Mutating a minibinder against ribosomal protein uL24

The target is the bacterial large ribosomal subunit protein uL24.

Target sequence: MSNFEKNAKHPVLGSKIRKGDKVYVITGKDKGKTGSVLRVYGKTGRVLIQGINLVKKHVKPGKVSKEGGIINVEKSIAISNVMLFNDKLDRPVRLGFKLVDAKKYRLIRKNGEVLEK

Starting binder sequence: SLPAMILGKMINIVRDMYERIMELEAKGSKEDLLRAKELQARLERYIALEEKFAKANGEDKDNDDDEGEYDDENQ

All structures and binding effects described here are computational predictions, and none comes from an experiment.

Q: The first step is E59F. Binder Glu59 lies in a loop and only grazes target Thr44. What does an aromatic ring do here?

A: Predicted binding is much stronger, and this variant becomes the parent, the design on which further mutations are made. Phe59 rests against target Thr44, and the binder shifts its pose. The ring probably offers the threonine a better packing surface than a charged carboxylate does.

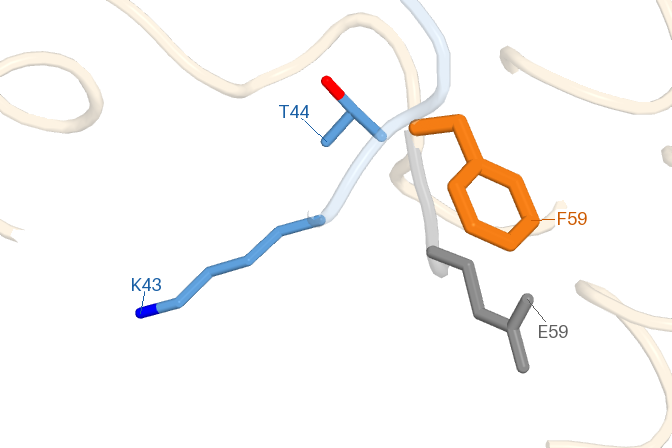
E59F beside target Lys43 and Thr44, with the old side chain gray, the new one orange and target residues blue. The close-ups each come from a single predicted structure, whose polar contacts are dashed; the text follows the consensus of the predictions, so the two can differ.

Q: Val14, in the binder's first helix, scarcely reaches target Ile26 and Ser80. How does V14K compare with the parent?

A: It ranks higher and is carried forward. Lys14 hydrogen-bonds to target Ser80 and Asn81, which suggests that a long side chain with a donor tip suits this polar patch. The pose shifts, and binder Tyr18 and Gln40 gain hydrogen bonds to target Tyr24 and the Ile26 backbone, respectively.

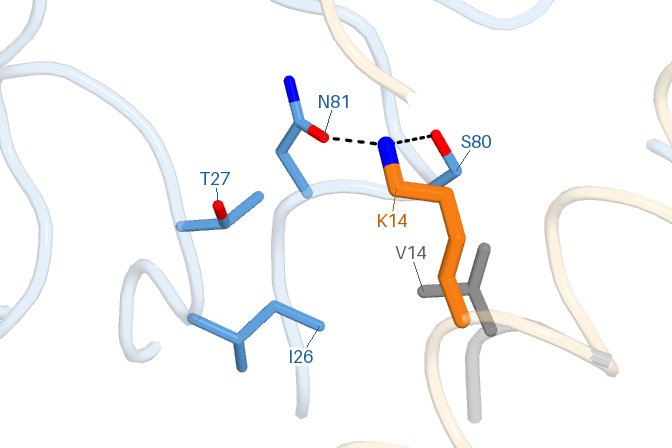
V14K with target Ile26, Thr27, Ser80 and Asn81.

Q: Besides bonding to target Tyr24, binder Tyr18 in the first helix lies against target Tyr24, Ile26 and Met83. What is the effect of Y18F?

A: The predicted effect is negative, so the parent stays. Phe18 keeps the packing and adds target Pro92, but it has no hydroxyl to bond with target Tyr24. That loss may be the cost in this parent, although contacts in the binder's tail change too.

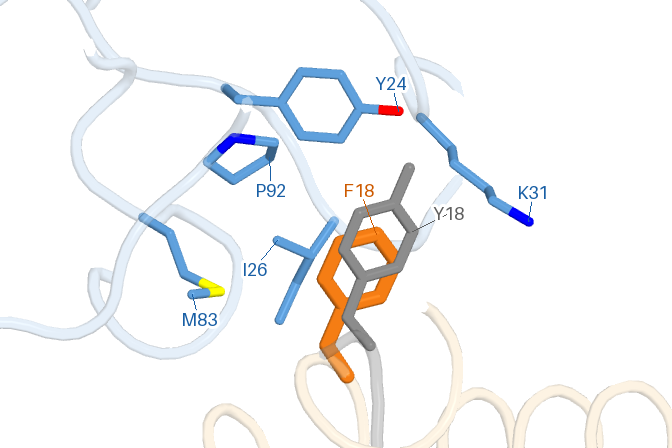
Y18F among target Tyr24, Ile26, Met83 and Pro92.

Q: Binder loop residue Asp66 nestles against target Tyr41, Gly42 and Lys43, bonding to the backbone of the latter two and, through its own backbone, to target Arg39. What follows from D66F?

A: The ranking is about the same, and the mutation is not kept. Phe66 has no lasting contact, the pose shifts, and neighboring binder residues lose backbone bonds to target Arg39 and Val40. The contacts do not explain why so much can be lost at no apparent cost.

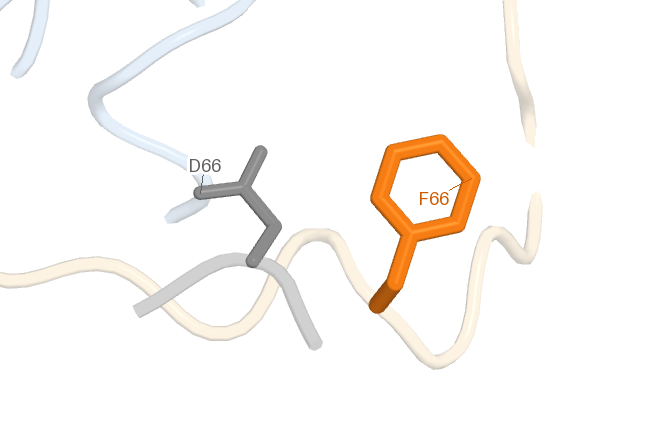
D66F, with the old binder overlaid on the new pose and no target residue near enough to draw.

Q: In the same binder loop, Asp62 touches target Tyr41 and hydrogen-bonds to target Ser76. How does D62L fare?

A: It ranks far lower and is dropped. Leu62 sits against target Thr44 instead, and in the altered pose binder Arg15 and Gln40 each lose a bond to the target backbone. Leucine's side chain cannot accept a hydrogen bond from serine, so the loop may have lost an anchor.

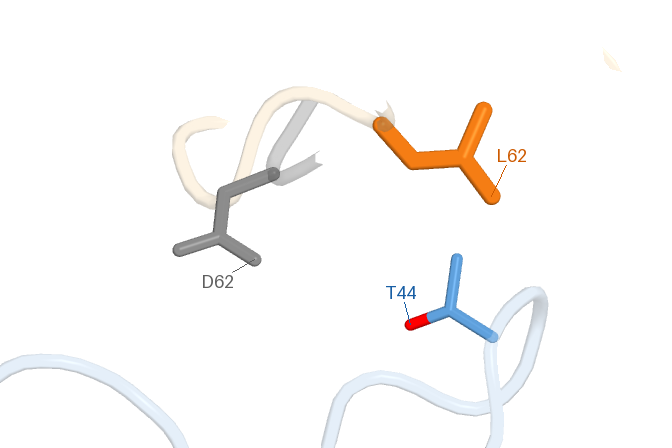
D62L near target Thr44, with the old binder overlaid on the new pose.

Q: Arg15, in the binder's first helix, hydrogen-bonds to the backbone of target Ser15, Ile79 and Val82 and leans on target Ser15, Met83 and Arg94. What does R15W do?

A: It is predicted to weaken binding greatly, and Arg15 stays. Trp15 keeps similar packing but bonds to the backbone of target Ser80 and Val82. Binder Ile11, Tyr18 and Met22 each lose a contact, suggesting that the rigid indole, among these neighbors, disturbs the seating of the helix.

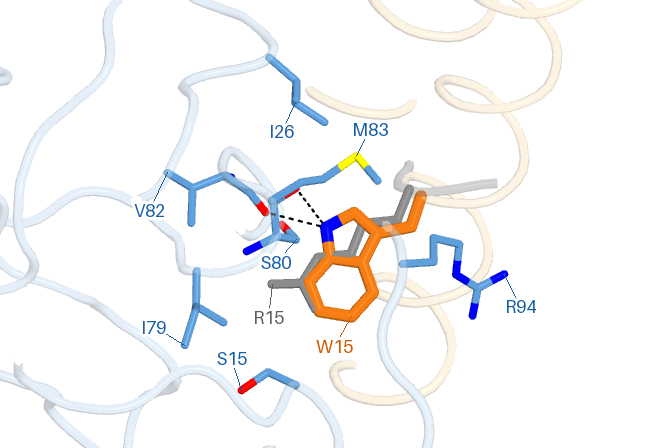
R15W with target Ser15, Ile79, Ser80, Val82, Met83 and Arg94.

Q: Leu43, in the binder's second helix, covers target Ile26 and Thr27. Where does L43M rank?

A: Lower than the parent, so it is set aside. Met43 touches only target Thr27, and binder Gln40 loses its hold on target Ile26 and Lys31. Branched leucine probably fills this spot better than the slimmer, more flexible methionine.

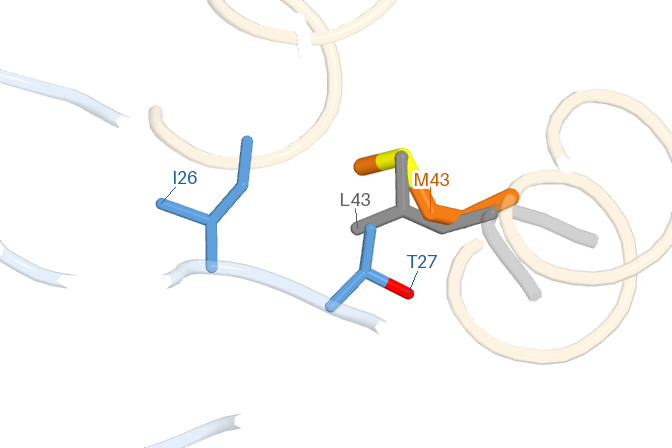
L43M next to target Ile26 and Thr27.

Q: This step returns to binder Arg15 and its backbone partners, target Ser15, Ile79 and Val82. What happens with R15V?

A: Predicted binding is much weaker, and the parent is retained. The variant cannot be placed reliably on the target, so its contacts are unknown. A short, nonpolar side chain presumably cannot replace either arginine's reach or its hydrogen bonds.

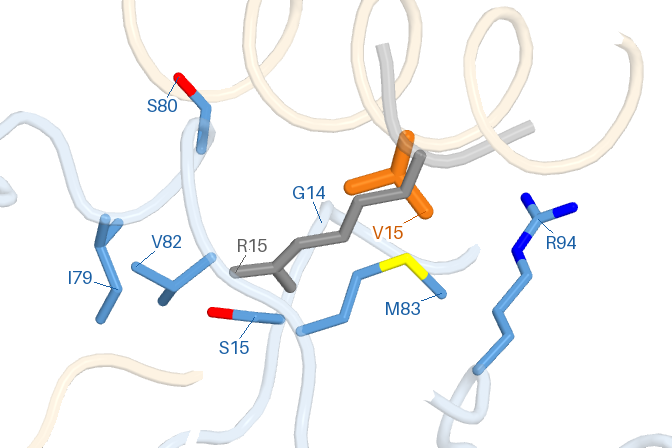
R15V with target Ser15, Ile79, Val82 and Arg94.

Q: Glu44, in the binder's second helix, only brushes target Thr27 and Gly28. What is the effect of E44N?

A: The predicted effect is roughly neutral, and Glu44 remains. Asn44 hydrogen-bonds to target Thr27, and binder Glu67 gains salt bridges to target Lys19 and Arg39. These polar contacts may do little more than replace interactions with water.

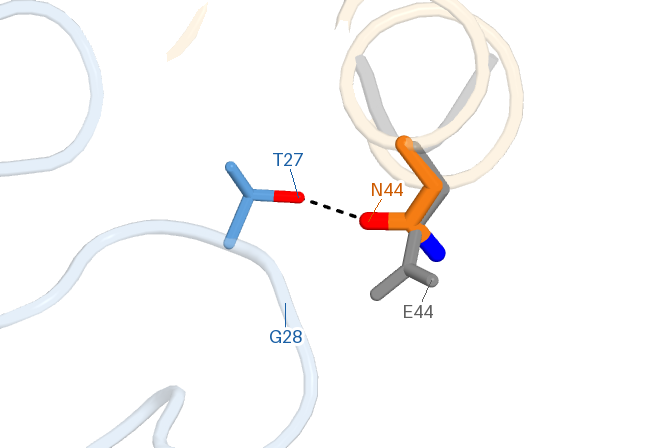
E44N beside target Thr27 and Gly28.

Q: Binder loop residue Asp64 holds target Arg39 through a salt bridge and a backbone hydrogen bond. How does D64A compare?

A: It ranks about level with the parent and is not adopted. Ala64 makes no persistent contact, and its neighbors also lose their bonds to target Arg39, while binder Asp66 gains bonds to target Thr44. The loop seems able to trade one set of polar contacts for another.

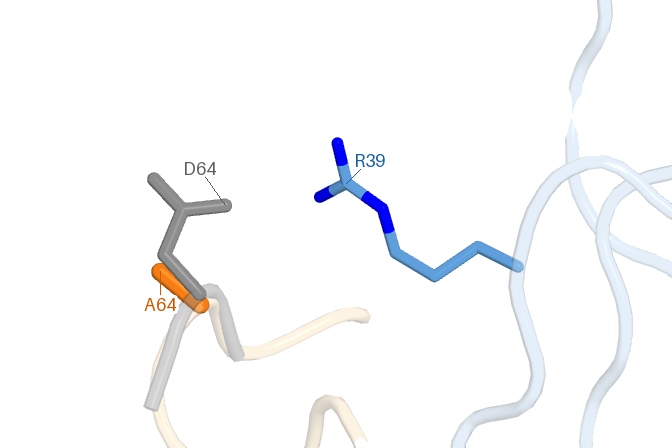
D64A with target Arg39.

Q: Ile11, in the binder's first helix, contacts target Ser15, Ile79 and Ser80. Binder Arg15 bonds to the target backbone nearby, and binder Asp64 pairs with target Arg39. What does I11A/R15W/D64E do?

A: Predicted binding is about unchanged, and the parent stays. Ala11 touches only target Ser80, Trp15 makes the same contacts as in R15W alone, and Glu64 keeps the backbone bond to target Arg39 without the salt bridge. The companion mutations evidently offset tryptophan's large penalty. A smaller residue one helical turn away may make room for the ring, but this step does not separate I11A from D64E.

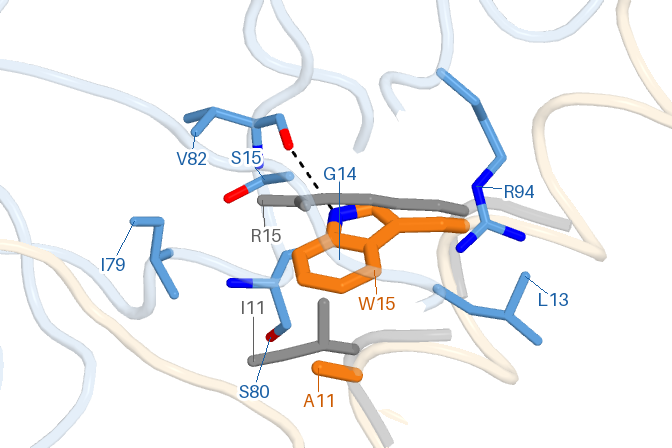
R15W and I11A with target Ser15, Ile79, Ser80, Val82 and Arg94.

Q: Glu73, in the binder's tail, has no stable contact with the target. What comes of E73H?

A: The ranking hardly moves, and the mutation is left behind. His73 finds no partner either, which probably explains the indifference. Binder Arg15 loses its bond to the backbone of target Ser15 without evident cost.

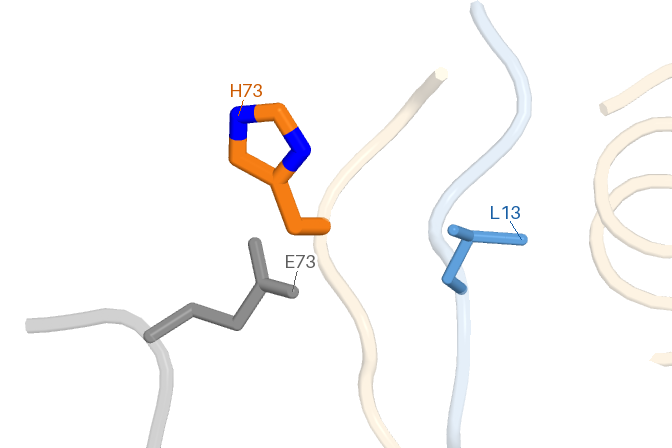
E73H and target Leu13, with the old binder overlaid on the new pose.

Q: Binder Ala4, in the first helix, has no regular partner, and binder Asp72, in the tail, just grazes target Leu13. Binder Tyr18 bonds to target Tyr24 and packs in the patch around it. How does A4W/Y18F/D72Y fare?

A: It is predicted to strengthen binding, and all three mutations enter the parent. Trp4 hydrogen-bonds to the backbone of target Lys43, and Tyr72 to that of target Gly42. Phe18 again gives up the bond to target Tyr24 and adds packing with target Pro92. Since Y18F alone ranks lower, the gain plausibly comes from securing the target's Gly42 and Lys43 loop, though no single mutation can be credited.

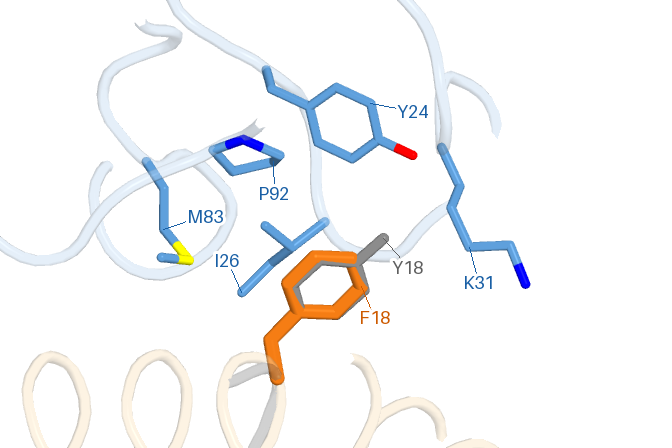
Y18F with target Tyr24, Ile26, Lys31, Met83 and Pro92.

Q: In this parent, binder Asp62 forms a salt bridge with target Arg46 as well as contacting target Tyr41 and Ser76. What does D62E, one methylene longer, do?

A: Predicted binding is weaker, so Asp62 stays. Glu62 still touches target Tyr41 and bonds to target Ser76, now through the serine's backbone too, but the salt bridge is gone. Together with D62L, this suggests that the site favors a carboxylate held at aspartate's shorter reach.

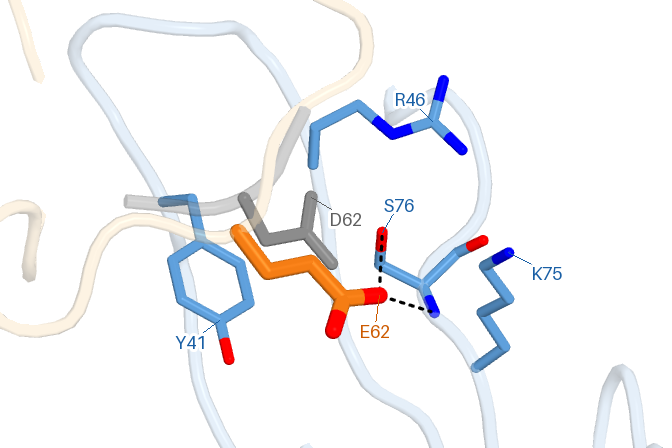
D62E among target Tyr41, Arg46, Lys75 and Ser76.

Q: Binder Phe18 lies against target Tyr24, Ile26, Met83 and Pro92. In the binder's loop, Lys61 skims target Thr44, and Gly68 pairs backbone to backbone with target Val40 and Gly42. Where does F18V/K61T/G68W rank?

A: Far lower, and it is discarded. Val18 reaches only target Ile26 and Met83, Thr61 makes only glancing contacts, and Trp68 exchanges the backbone bonds for packing with target His10 and Lys43. The pose shifts, and binder Trp4 loses its hydrogen bond. Both the missing ring at position 18 and the loss of glycine's flexibility could contribute, but their effects are not separated.

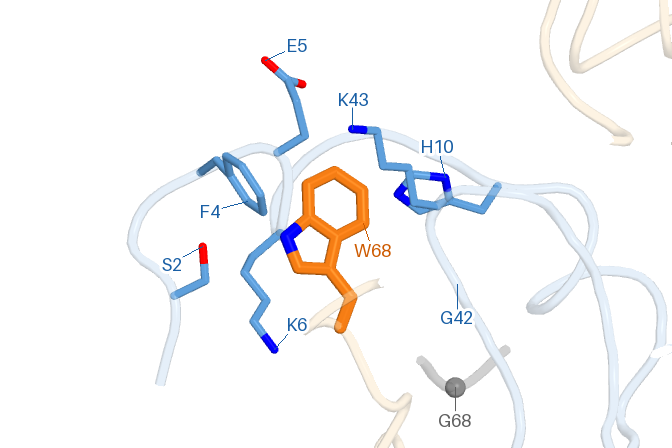
G68W near target His10, Gly42 and Lys43, with the old binder overlaid on the new pose.

Q: Asn12, in the binder's first helix, hydrogen-bonds to target Arg94. Binder loop residue Asp65 scarcely meets target Arg39, and binder Asn74, in the tail, has no steady partner. What is the effect of N12E/D65T/N74H?

A: The predicted effect is strongly negative, and the parent stands. Glu12 forms a salt bridge with target Arg94, Thr65 has no lasting contact, and His74 lightly brushes target Arg18 and Lys104. As the pose shifts, binder Trp4, Met22 and Leu43 lose contacts with target Lys43, Arg91 and Thr27, respectively. These losses may outweigh the new salt bridge, though which mutation causes them is unclear.

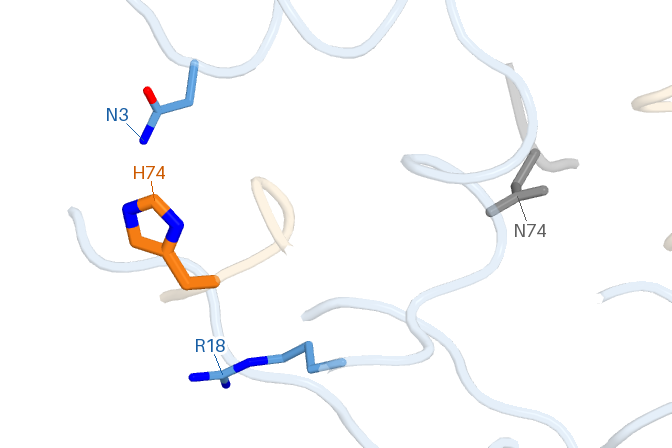
N74H near target Asn3 and Arg18, with the old binder overlaid on the new pose.

The best design overall carries A4W/V14K/Y18F/E59F/D72Y. It ranks far higher than the start, and its interface is predicted with confidence.

Final binder sequence: SLPWMILGKMINIKRDMFERIMELEAKGSKEDLLRAKELQARLERYIALEEKFAKANGFDKDNDDDEGEYDYENQ

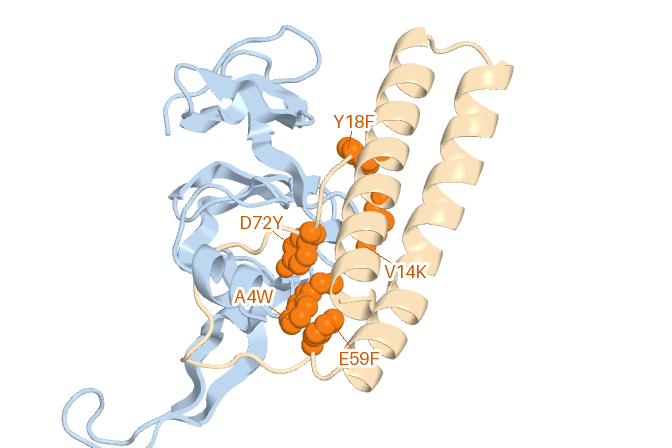
The whole final complex, with the target pale blue, the binder pale orange and side chains that differ from the start as orange spheres.

Against this target, the predictions favor a first helix that combines long hydrogen-bond donors with aromatic packing. Binder Lys14 reaches target Ser80 and Asn81, while binder Arg15 engages the backbone of target Ser15, Ile79 and Val82. A ring at binder position 18 covers target Tyr24, Ile26 and Met83, with tyrosine preferred to phenylalanine in the only direct comparison. In the second helix, leucine at 43 suits target Ile26 and Thr27.

In the binder's loop, the predictions favor phenylalanine at 59 against target Thr44 and aspartate at 62 beside target Tyr41, Arg46 and Ser76. Binder Trp4 and Tyr72, which bond to the target backbone, are supported only as part of a combination. Binder positions 44, 64, 66 and 73 tolerate the substitutions tried, even where contacts appear or vanish.

The changes to avoid, by these predictions, are replacing binder Arg15 on its own, lengthening Asp62 or making it hydrophobic, and putting methionine at 43, along with the combinations F18V/K61T/G68W and N12E/D65T/N74H.